The target is an exopolyphosphatase from Knoellia subterranea, possibly a single domain of the enzyme. Its site is a mostly helical surface where small alanines and other nonpolar residues lie among charged side chains.

Target sequence: MLPGPTRATTEFVRGTAAVEAARSVDVGCVRISERHLTADPPTAEQIAAATADINAAIDEAASIVDLSGIATVVGLAGSITTITAQALDLTAYEPDRIHLAKLSPEAHRESALALLHATTTERAALGYMHPGRVDVIGAGALVWHEVLGRVLESSPDAQVVTSEHDILDGIALSCAE

Starting antibody Fv: VH: QVQLVQSGAEVKKPGSSVKVSCKASGGGTWSIYISWVRQAPGQGLEWMGWILMSLRAINYAQKFQGRVIITADESSNTAYMELNSLKSEDTAVYYCAKIKIVAERGPEPVYHIYLDIWGQGTMVTVSS VL: DIVLTQTPLSLPVSLGDQASISCRSSQSLLNSGGDNLLHWYLQKPGQSPKLLIYKATNLESGVPDRFSGSGSGTDFTLKISRVEAEDLGVYFCSQTLNLPDMTFGAGTKLELK

Predicted structure:
């Protein structure tokens, strides 16, 4: 449940019944937070620099994991479950409501932006927010926001689903069958 | 390729406000970052501020802090620059320009910013 | 505050001449990664500025190879090997080392004699 001190990467996995392509890139929430998002709340300059770093990493992943033809984007554990709780306007952490929640990309984006721009005090006041995630959720939200934007450029009709069943901090891309 | 199309010329009285639009087309809607730059007649270029539209991250040049408001409407992929308390010295062509940001990944973050695509410009004339 | 000084402010030429435009910075524009954050723009009469050269030496896509950029640190030069009519206009240098602020030189007007 907690982001570990070694969460430095994000996994991209594409497939249907089996993995067709996968790539791990160096844009985990801890690494981006430590490298760029050091102010509280993050400044516009820090967000711009972090976003450029994140998009360079997404370009690397996209050279291996095709972002087109995606029917469903599955957000796995970590920051994405917190973003989902924000989008559902929850007052406490409710795994039964978060698991397999389908929300519009717009709802995910708005919730990600809210968490990105929030102070650590505002984040800590959220009933679903784990104390260990307060410092890194801004970076996780920014990564998710940018990944969704890139996938939806190539796959505009993709649905977004949140999964509680954590195998890795990752993003699974299910192709149309 | 991204194209930037700005709103038409305006004539304003001192003390009033102007709001210039900049609509982006082509390229991805989630990644467009806009800078605002003005040019008084016969003068050089003066940066006013920038917005990262999808991230709602905004910076203002210190000279314009308190007089300029930069906003975006993501649904229409349009950025706006509003300049308040206009003076005759604000007579200028106002440009929007796309920011290109390139980050070099490594142990210390290094990034580069420049303006790769410019709108056609909007003439704002402030006269009594 | 970084100040960019362009010389000359006006450069009269004949078509086919080589042209050379200088931009001097009050501080080094070399970043920690070894790149010079100095860029060149051309504003043709009645048009918006257009990026020609980024990071001192790199031609933007679609820019003819008669344009070249050189220099490092505080002293930068834009050269045109053979001036053509479409090259006339005002050339601006710009720096982006100390974000969020961008600054521009005062411009060099390339015009016919």
């Amino acid at each position: 449940m907690l982001p570990g001190p070694t969460r430095a990467t994000t996994e991209f996995v594409r497939g249907t019944a089996a993995v067709e392509a996968a790539r791990s890139v160096d844009v985990g929430c801890v690494r981006i937070s430590e490298r760029h998002l050091t102010a509280d709340p993050p400044t516009a300059e820090q967000i711009a620099a972090a976003t450029a770093d994140i998009n360079a990493a997404i370009d690397e992943a996209a050279s291996i994991v095709d972002l087109s033809g995606i029917a469903t984007v599955v957000g796995l554990a970590g920051s994405i479950t917190t973003i989902t709780a924000q989008a559902l306007d929850l007052t406490a952490y409710e795994p039964d409501r978060i698991h397999l929640a389908k929300l519009s990309p717009e709802a995910h984006r708005e919730s990600a932006l809210a968490l990105l721009h929030a102070t650590t005090t505002e984040r800590a006041a959220l009933g679903y927010m784990h104390p260990g995630r307060v410092d890194v959720i801004g970076a996780g939200a920014l990564v998710w926001h940018e990944v969704l934007g890139r996938v939806l450029e190539s796959s505009p009709d993709a649905q977004v689903v949140t999964s509680e069943h954590d195998i890795l901090d990752g993003i699974a891309l299910s192709c149309a069958e | 390729q991204v194209q930037l199309v700005q709103s038409g010329a305006e004539v304003k009285k001192p003390g009033s406000s102007v709001k210039v639009s900049c609509k982006a087309s082509g390229g991805g809607t989630w990644s467009i970052y806009i800078s605002w730059v003005r040019q008084a007649p016969g003068q050089g270029l003066e940066w006013m501020g920038w917005i990262l539209m999808s991230l709602r991250a905004i910076n203002y040049a210190q000279k314009f802090q308190g007089r300029v408001i930069i906003t975006a409407d993501e649904s229409s992929n349009t950025a706006y620059m509003e300049l308040n308390s206009l003076k005759s010295e604000d007579t200028a062509v106002y440009y929007c320009a796309k920011i290109k940001i390139v980050a070099e990944r490594g142990p210390e973050p290094v990034y580069h910013i420049y303006l790769d695509i410019w709108g056609q410009g909007t003439m704002v004339t402030v006269s009594s | 505050d970084i100040v960019l000084t362009q010389t000359p402010l006006s450069l009269p030429v004949s078509l086919g001449d080589q042209a050379s435009i200088s931009c001097r910075s009050s501080q080094s524009l070399l970043n920690s990664g070894g790149d010079n954050l100095l860029h060149w723009y051309l504003q043709k009469p009645g048009q918006s500025p257009k990026l020609l050269i980024y990071k001192a030496t790199n031609l933007e896509s679609g820019v003819p190879d008669r344009f070249s950029g050189s220099g490092s640190g505080t002293d930068f030069t834009l050269k045109i090997s053979r001036v053509e009519a479409e090259d006339l206009g005002v050339y601006f240098c710009s720096q982006t080392l100390n974000l969020p602020d961008m600054t521009f030189g005062a411009g060099t007007k390339l015009e016919l004699k």

All structures here were predicted and all changes in binding were scored by a computational model, with nothing measured. Numbering runs sequentially along each chain. Antibody residues are marked heavy or light, and unmarked residues belong to the target. The starting design served as the first lead.

## Heavy 55 to glutamate

Glutamate in place of heavy Leu55, in CDR-H2, was disfavored by the calculation. The leucine had nestled against Ile47, Thr51, Leu142 and His145, with a backbone hydrogen bond to His117. The variant could not be placed reliably, but burying a charge in this largely nonpolar pocket was probably costly.

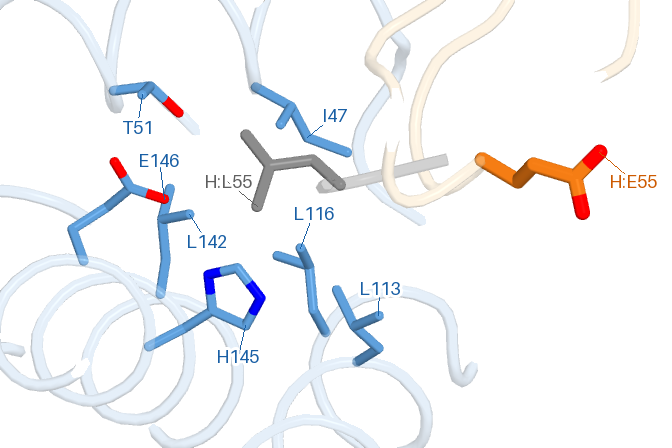
Glutamate in place of heavy Leu55, overlaid on the earlier pose near Ile47, Leu142 and His145, with the old side chain gray, the new one orange and target residues blue. Each close-up shows one of several predicted models, with close polar atoms joined by dashes; the text goes by what most predictions agree on, which may be fewer bonds.

## Heavy 106 to aspartate

The calculation disfavored aspartate in place of heavy Gly106, in CDR-H3. The glycine had only grazed Arg35, and the variant's pose was uncertain, leaving the result unexplained by contacts. The loop may need glycine's backbone freedom.

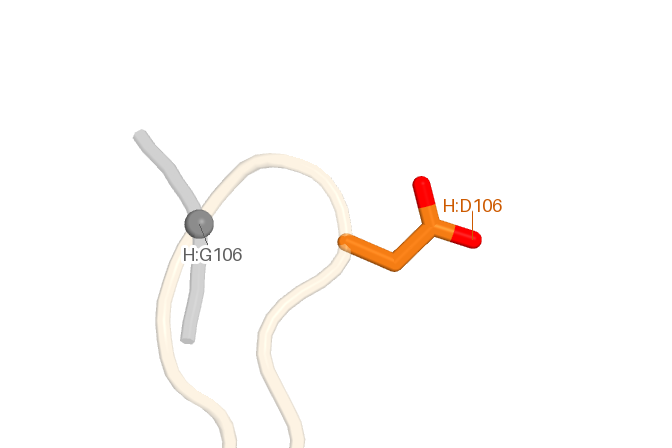
Aspartate in place of heavy Gly106, overlaid on the earlier pose, with no target residue close enough to draw.

## Heavy 105 to tyrosine

Tyrosine in place of heavy Arg105, also in CDR-H3, was disfavored. Arginine had formed salt bridges with Asp26, Asp53 and Glu60 and lain against Ala56 and Ala57, though close to the like charge of Arg35. No dependable pose emerged; the large neutral ring may have fitted this acidic patch poorly.

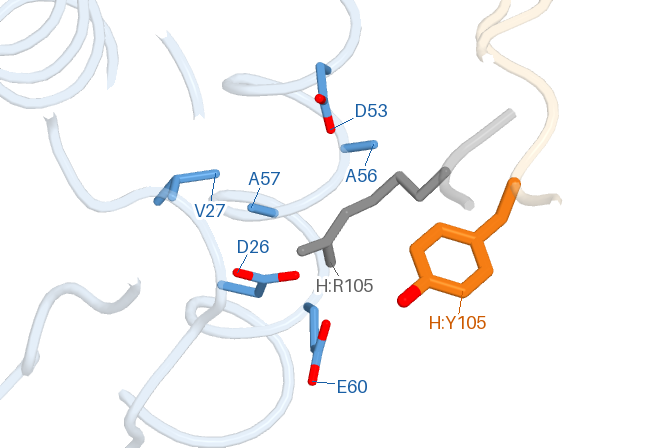
Tyrosine in place of heavy Arg105, overlaid on the earlier pose near Asp26, Asp53 and Glu60.

## Heavy 30, 52 and 59

A variant with tyrosine in place of heavy Trp30, lysine in place of heavy Leu52 and aspartate in place of heavy Asn59 was disfavored. The CDR-H1 tryptophan had rested on Arg109, Gly149 and Glu153. In CDR-H2, the leucine had covered Ala48 and the asparagine had brushed Ala44 and Glu45. Putting charges beside an alanine and a glutamate could have hurt, but the pose was unreliable and no mutation could be singled out.

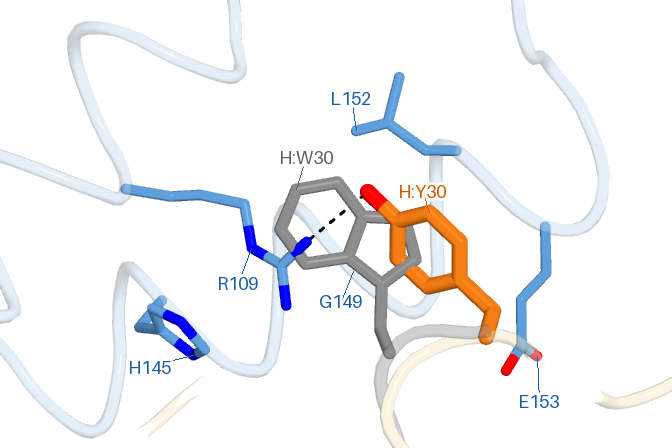
Tyrosine in place of heavy Trp30, with Arg109, Gly149 and Glu153.

## Heavy 101 to valine

Valine in place of heavy Ile101, in CDR-H3, was favored by the calculation and became the current lead. Both residues touched Ala52. Elsewhere, heavy Leu55 gained contact with Leu113, and heavy Tyr111 formed a hydrogen bond to the Glu45 backbone. Trimming one carbon may have let the loops settle more closely onto the target.

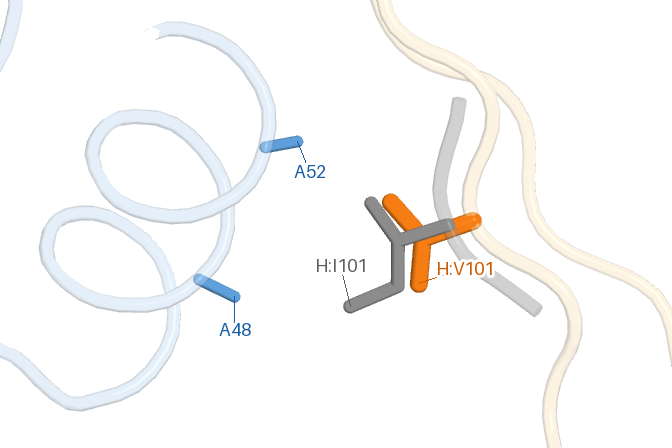
Valine in place of heavy Ile101, with Ala48 and Ala52.

## Heavy 103, 107 and 109

The calculation strongly disfavored a CDR-H3 variant with tryptophan in place of heavy Ala103, valine in place of heavy Pro107 and tyrosine in place of heavy Pro109. The alanine had met Ala52, heavy Pro109 had leaned on Arg35 and His36, and heavy Pro107 had made no lasting contact. With no trustworthy pose, crowding by the rings and loss of proline rigidity both remained plausible causes.

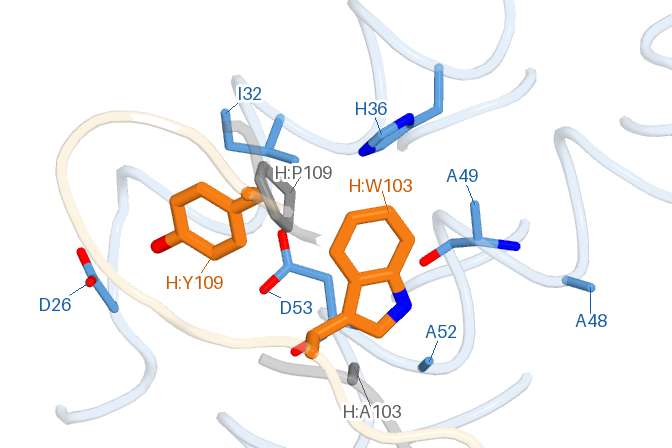
Tryptophan in place of heavy Ala103 and tyrosine in place of heavy Pro109, with His36, Ala52 and Asp53.

## Heavy 105 to histidine

Histidine in place of heavy Arg105 was favored, and this variant took over as the current lead. It gave up the salt bridges but hydrogen-bonded to Asp53 and packed against Asp26, Ala56 and Ala57. Heavy Pro109 gained contact with Asp53, while heavy Tyr111 reached Ala52 and lost its bond to Glu45. The compact polar ring probably eased repulsion from Arg35 while fitting where tyrosine had not.

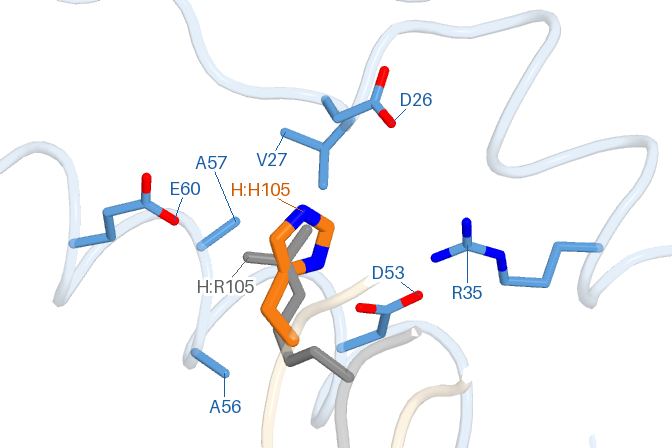
Histidine in place of heavy Arg105, with Asp26, Arg35, Asp53 and Glu60.

## Heavy 30, light 31 and light 100

Together, tyrosine in place of heavy Trp30, aspartate in place of light Asn31 and serine in place of light Pro100 were favored, and all were carried forward. Tryptophan had lain on Gly149 and Glu153. Tyrosine extended that contact to Glu146 and Arg150, hydrogen-bonding to Glu146 and, through backbone, to Glu153. In CDR-L3, serine hydrogen-bonded to Glu45, which proline had scarcely reached. Light 31, in CDR-L1, made no stable contact either way, and heavy Leu52 regained Ala48. The new polar contacts may have helped, but this variant could not apportion the credit.

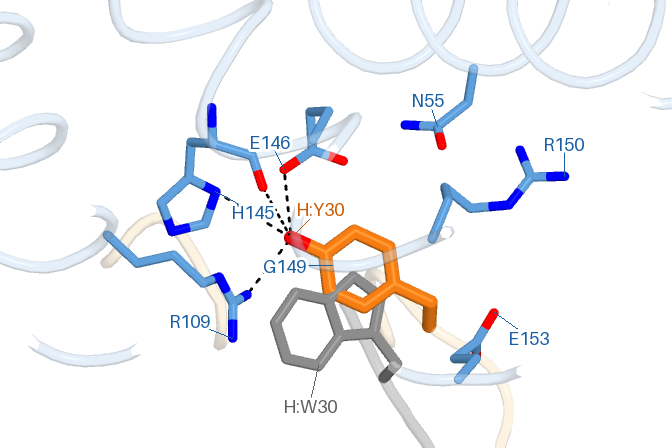
Tyrosine in place of heavy Trp30, with Glu146, Gly149, Arg150 and Glu153.

## Light 98 to serine

Serine in place of light Asn98, in CDR-L3, made no clear difference and was not kept. Asparagine had no steady partner, and serine only skimmed Glu45. Hydrogen bonds involving backbone appeared between heavy Tyr33 and Ala48 and between light Leu99 and Glu45, perhaps offset by heavy Leu52 leaving Ala48.

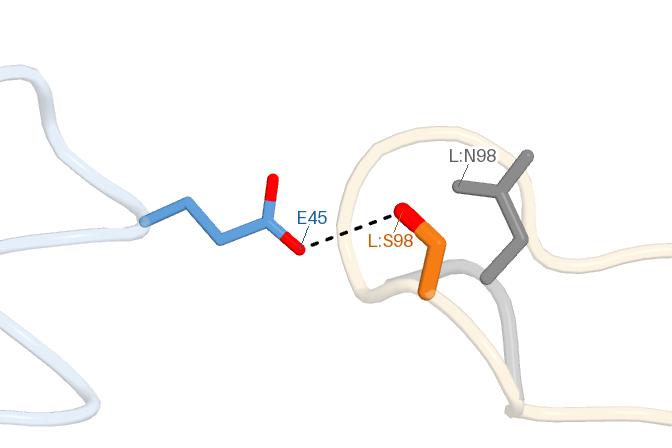
Serine in place of light Asn98, with Glu45.

## Heavy 103 to valine

Valine in place of heavy Ala103 was strongly disfavored by the calculation. It kept the Ala52 contact and added Asp53, while heavy Tyr111 gained contacts with His36 and heavy Tyr33 with the Ala48 backbone. However, heavy His105 lost Asp26, heavy Gly106 lost a backbone hydrogen bond to Arg35, and heavy Leu52 lost Ala48. The branched side chain probably displaced the loop from a close fit against the helix.

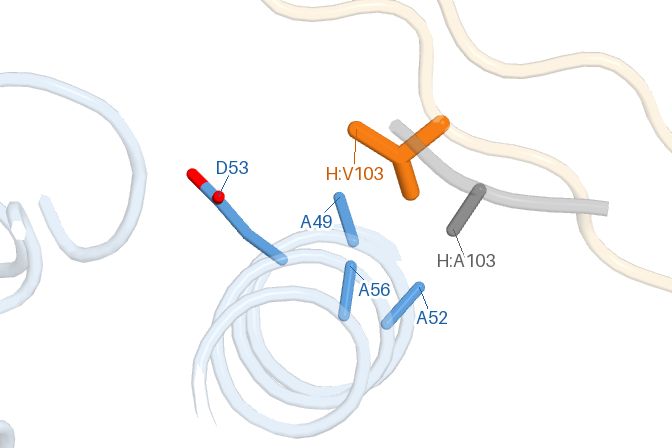
Valine in place of heavy Ala103, with Ala52 and Asp53.

## Heavy 111 to phenylalanine

The calculation was indifferent to phenylalanine in place of heavy Tyr111, in CDR-H3, so tyrosine stayed. Both rings covered Ala48, Ala49 and Ala52, suggesting that the hydroxyl added little. Heavy Tyr33 again bonded to the Ala48 backbone as heavy Leu52 withdrew.

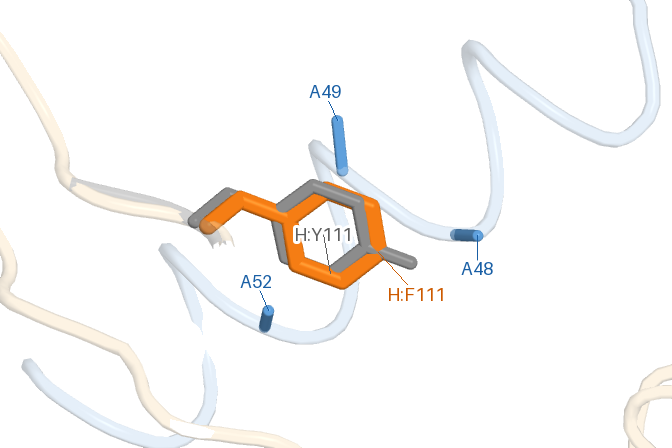
Phenylalanine in place of heavy Tyr111, with Ala48, Ala49 and Ala52.

## Heavy 109 to aspartate

Aspartate in place of heavy Pro109 was heavily disfavored. Proline had rested against Arg35 and Asp53, whereas the variant had no credible pose. Repulsion from Asp53 and a looser loop may have outweighed any attraction to Arg35.

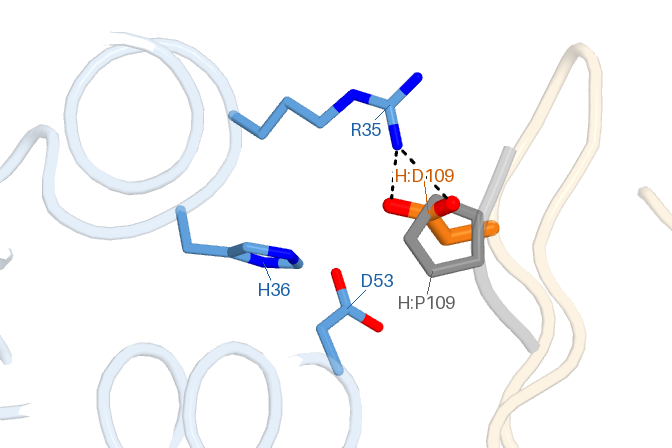
Aspartate in place of heavy Pro109, with Arg35, His36 and Asp53.

## Heavy 55 to phenylalanine

The calculation disfavored phenylalanine in place of heavy Leu55 by a wide margin. Leucine had filled the pocket lined by Ile47, Thr51, Leu113, Leu142 and His145. The variant's placement was uncertain, but together with the glutamate result, this suggested that the pocket selects for shape as well as nonpolar character.

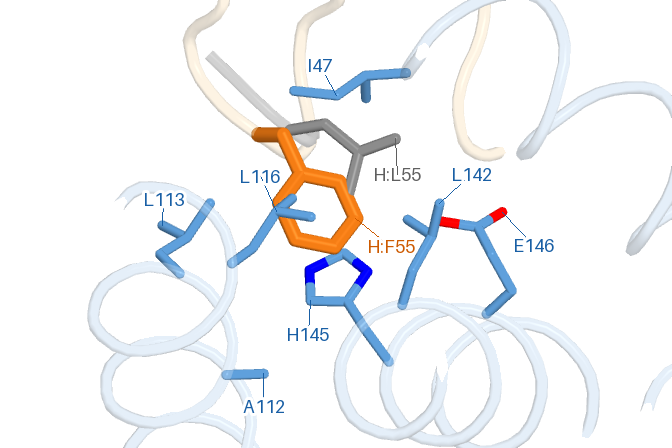
Phenylalanine in place of heavy Leu55, with Ile47, Leu113, Leu142 and His145.

## Heavy 105, 109 and 111

Tyrosine in place of heavy His105, isoleucine in place of heavy Pro109 and isoleucine in place of heavy Tyr111 were jointly disfavored. The new tyrosine touched Ala56 and bonded to the Ala52 backbone, but lost Asp26, Asp53 and Ala57. Heavy Ile109 exchanged Arg35 for His36, and heavy Ile111 retained only Ala49. Heavy Trp50 and heavy Leu52 also came away from Ala48, and the latter from Thr51. Thinner coverage of the helix may explain the outcome, though the mutations' effects were not separated.

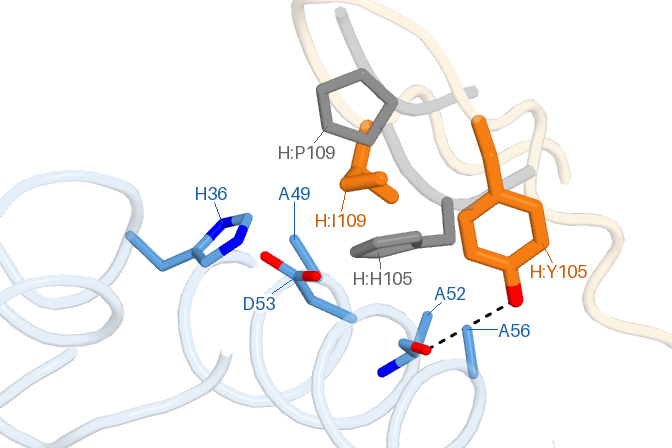
Tyrosine in place of heavy His105 and isoleucine in place of heavy Pro109, with the old binder overlaid on the new pose near His36, Ala52, Asp53 and Ala56.

## Heavy 33 to valine

Valine in place of heavy Tyr33, in CDR-H1, was disfavored. Tyrosine had reached Ala48, while valine made no persistent contact. Heavy His105 also lost Asp26, heavy Gly106 lost Arg35 and heavy Tyr111 lost Ala52, hinting that the ring helped support CDR-H3.

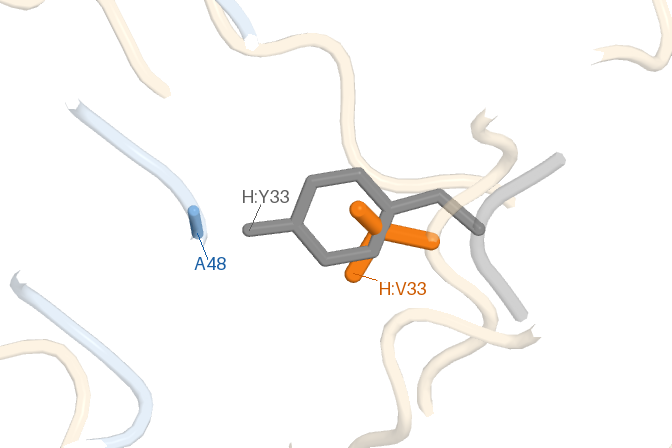
Valine in place of heavy Tyr33, with Ala48.

## Heavy 30 to tryptophan

Restoring tryptophan in place of heavy Tyr30 was neither favored nor disfavored, and the current lead stood. Tryptophan kept the hydrogen bonds to Glu146 and Glu153 and the contact with Gly149, while its packing shifted from Arg150 toward Arg109 and His145. The earlier combined gain therefore probably came from the light chain, with light Ser100 the likelier source because it contacted the target.

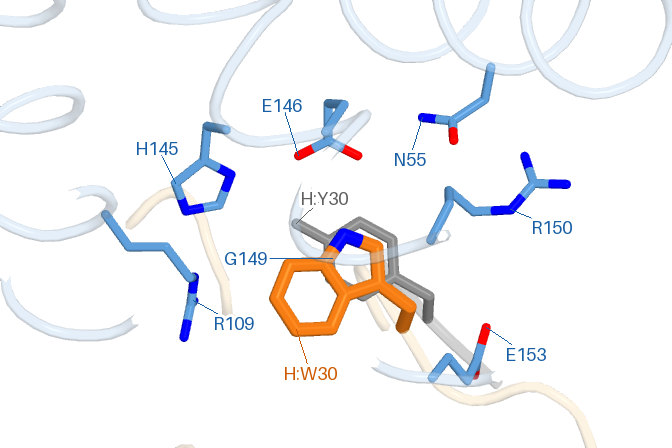
Tryptophan in place of heavy Tyr30, with Arg109, His145, Glu146 and Glu153.

## Heavy 58 to tryptophan

The calculation disfavored tryptophan in place of heavy Ile58, in CDR-H2. Neither residue did more than brush Ala44. Heavy Tyr33 gained a bond to the Ala48 backbone, but heavy Trp50 lost Glu45, and heavy Leu52 and heavy Tyr111 lost Ala48. The added bulk seemed to disturb its neighbors without supplying a useful contact.

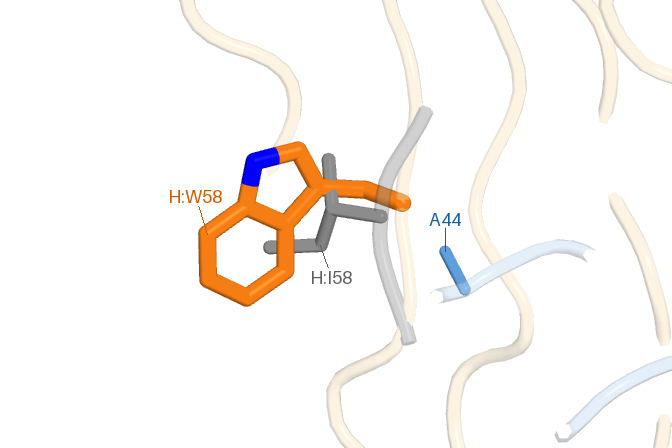
Tryptophan in place of heavy Ile58, with Ala44.

## The resulting design

The best design carried heavy Tyr30, heavy Val101, heavy His105, light Asp31 and light Ser100. The calculation strongly favored it over the start, and its predicted interface was confident.

Final Fv: VH: QVQLVQSGAEVKKPGSSVKVSCKASGGGTYSIYISWVRQAPGQGLEWMGWILMSLRAINYAQKFQGRVIITADESSNTAYMELNSLKSEDTAVYYCAKIKVVAEHGPEPVYHIYLDIWGQGTMVTVSS VL: DIVLTQTPLSLPVSLGDQASISCRSSQSLLDSGGDNLLHWYLQKPGQSPKLLIYKATNLESGVPDRFSGSGSGTDFTLKISRVEAEDLGVYFCSQTLNLSDMTFGAGTKLELK

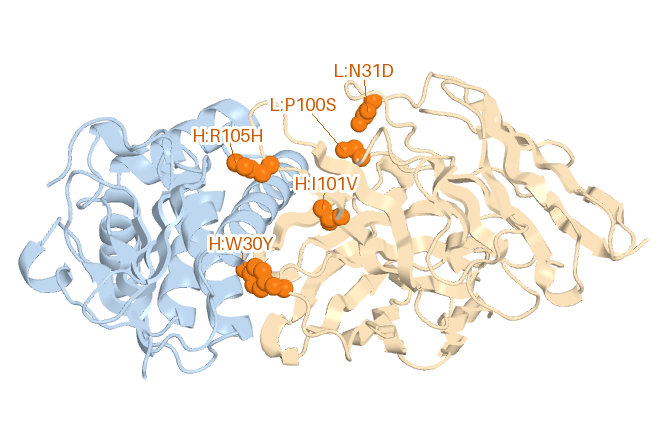
The whole final complex, with the target pale blue, the binder pale orange and side chains that differ from the start as orange spheres.

The predictions favored leucine at heavy 55, in the pocket around Ile47, Leu113 and Leu142, and broad coverage of the alanine-rich face from Ala44 to Ala52. Heavy Tyr33, heavy Trp50, heavy Leu52 and either tyrosine or phenylalanine at heavy 111 supplied that coverage. In CDR-H3 they favored compact residues: valine at heavy 101, alanine at heavy 103, histidine at heavy 105 beside Asp53, glycine at heavy 106 and proline at heavy 109.

Around this core, tyrosine and tryptophan served about equally at heavy 30, and a hydrogen-bond donor at light 100 appeared to suit Glu45. Salt bridges from heavy Arg56 to Glu110 and from heavy Glu74 to Arg109 were present in both the starting and final models, but were never tested. The predictions argued against acidic residues at heavy 55, 106 and 109, extra bulk at heavy 55, 58 and 103, tyrosine at heavy 105, and removing the ring at heavy 33.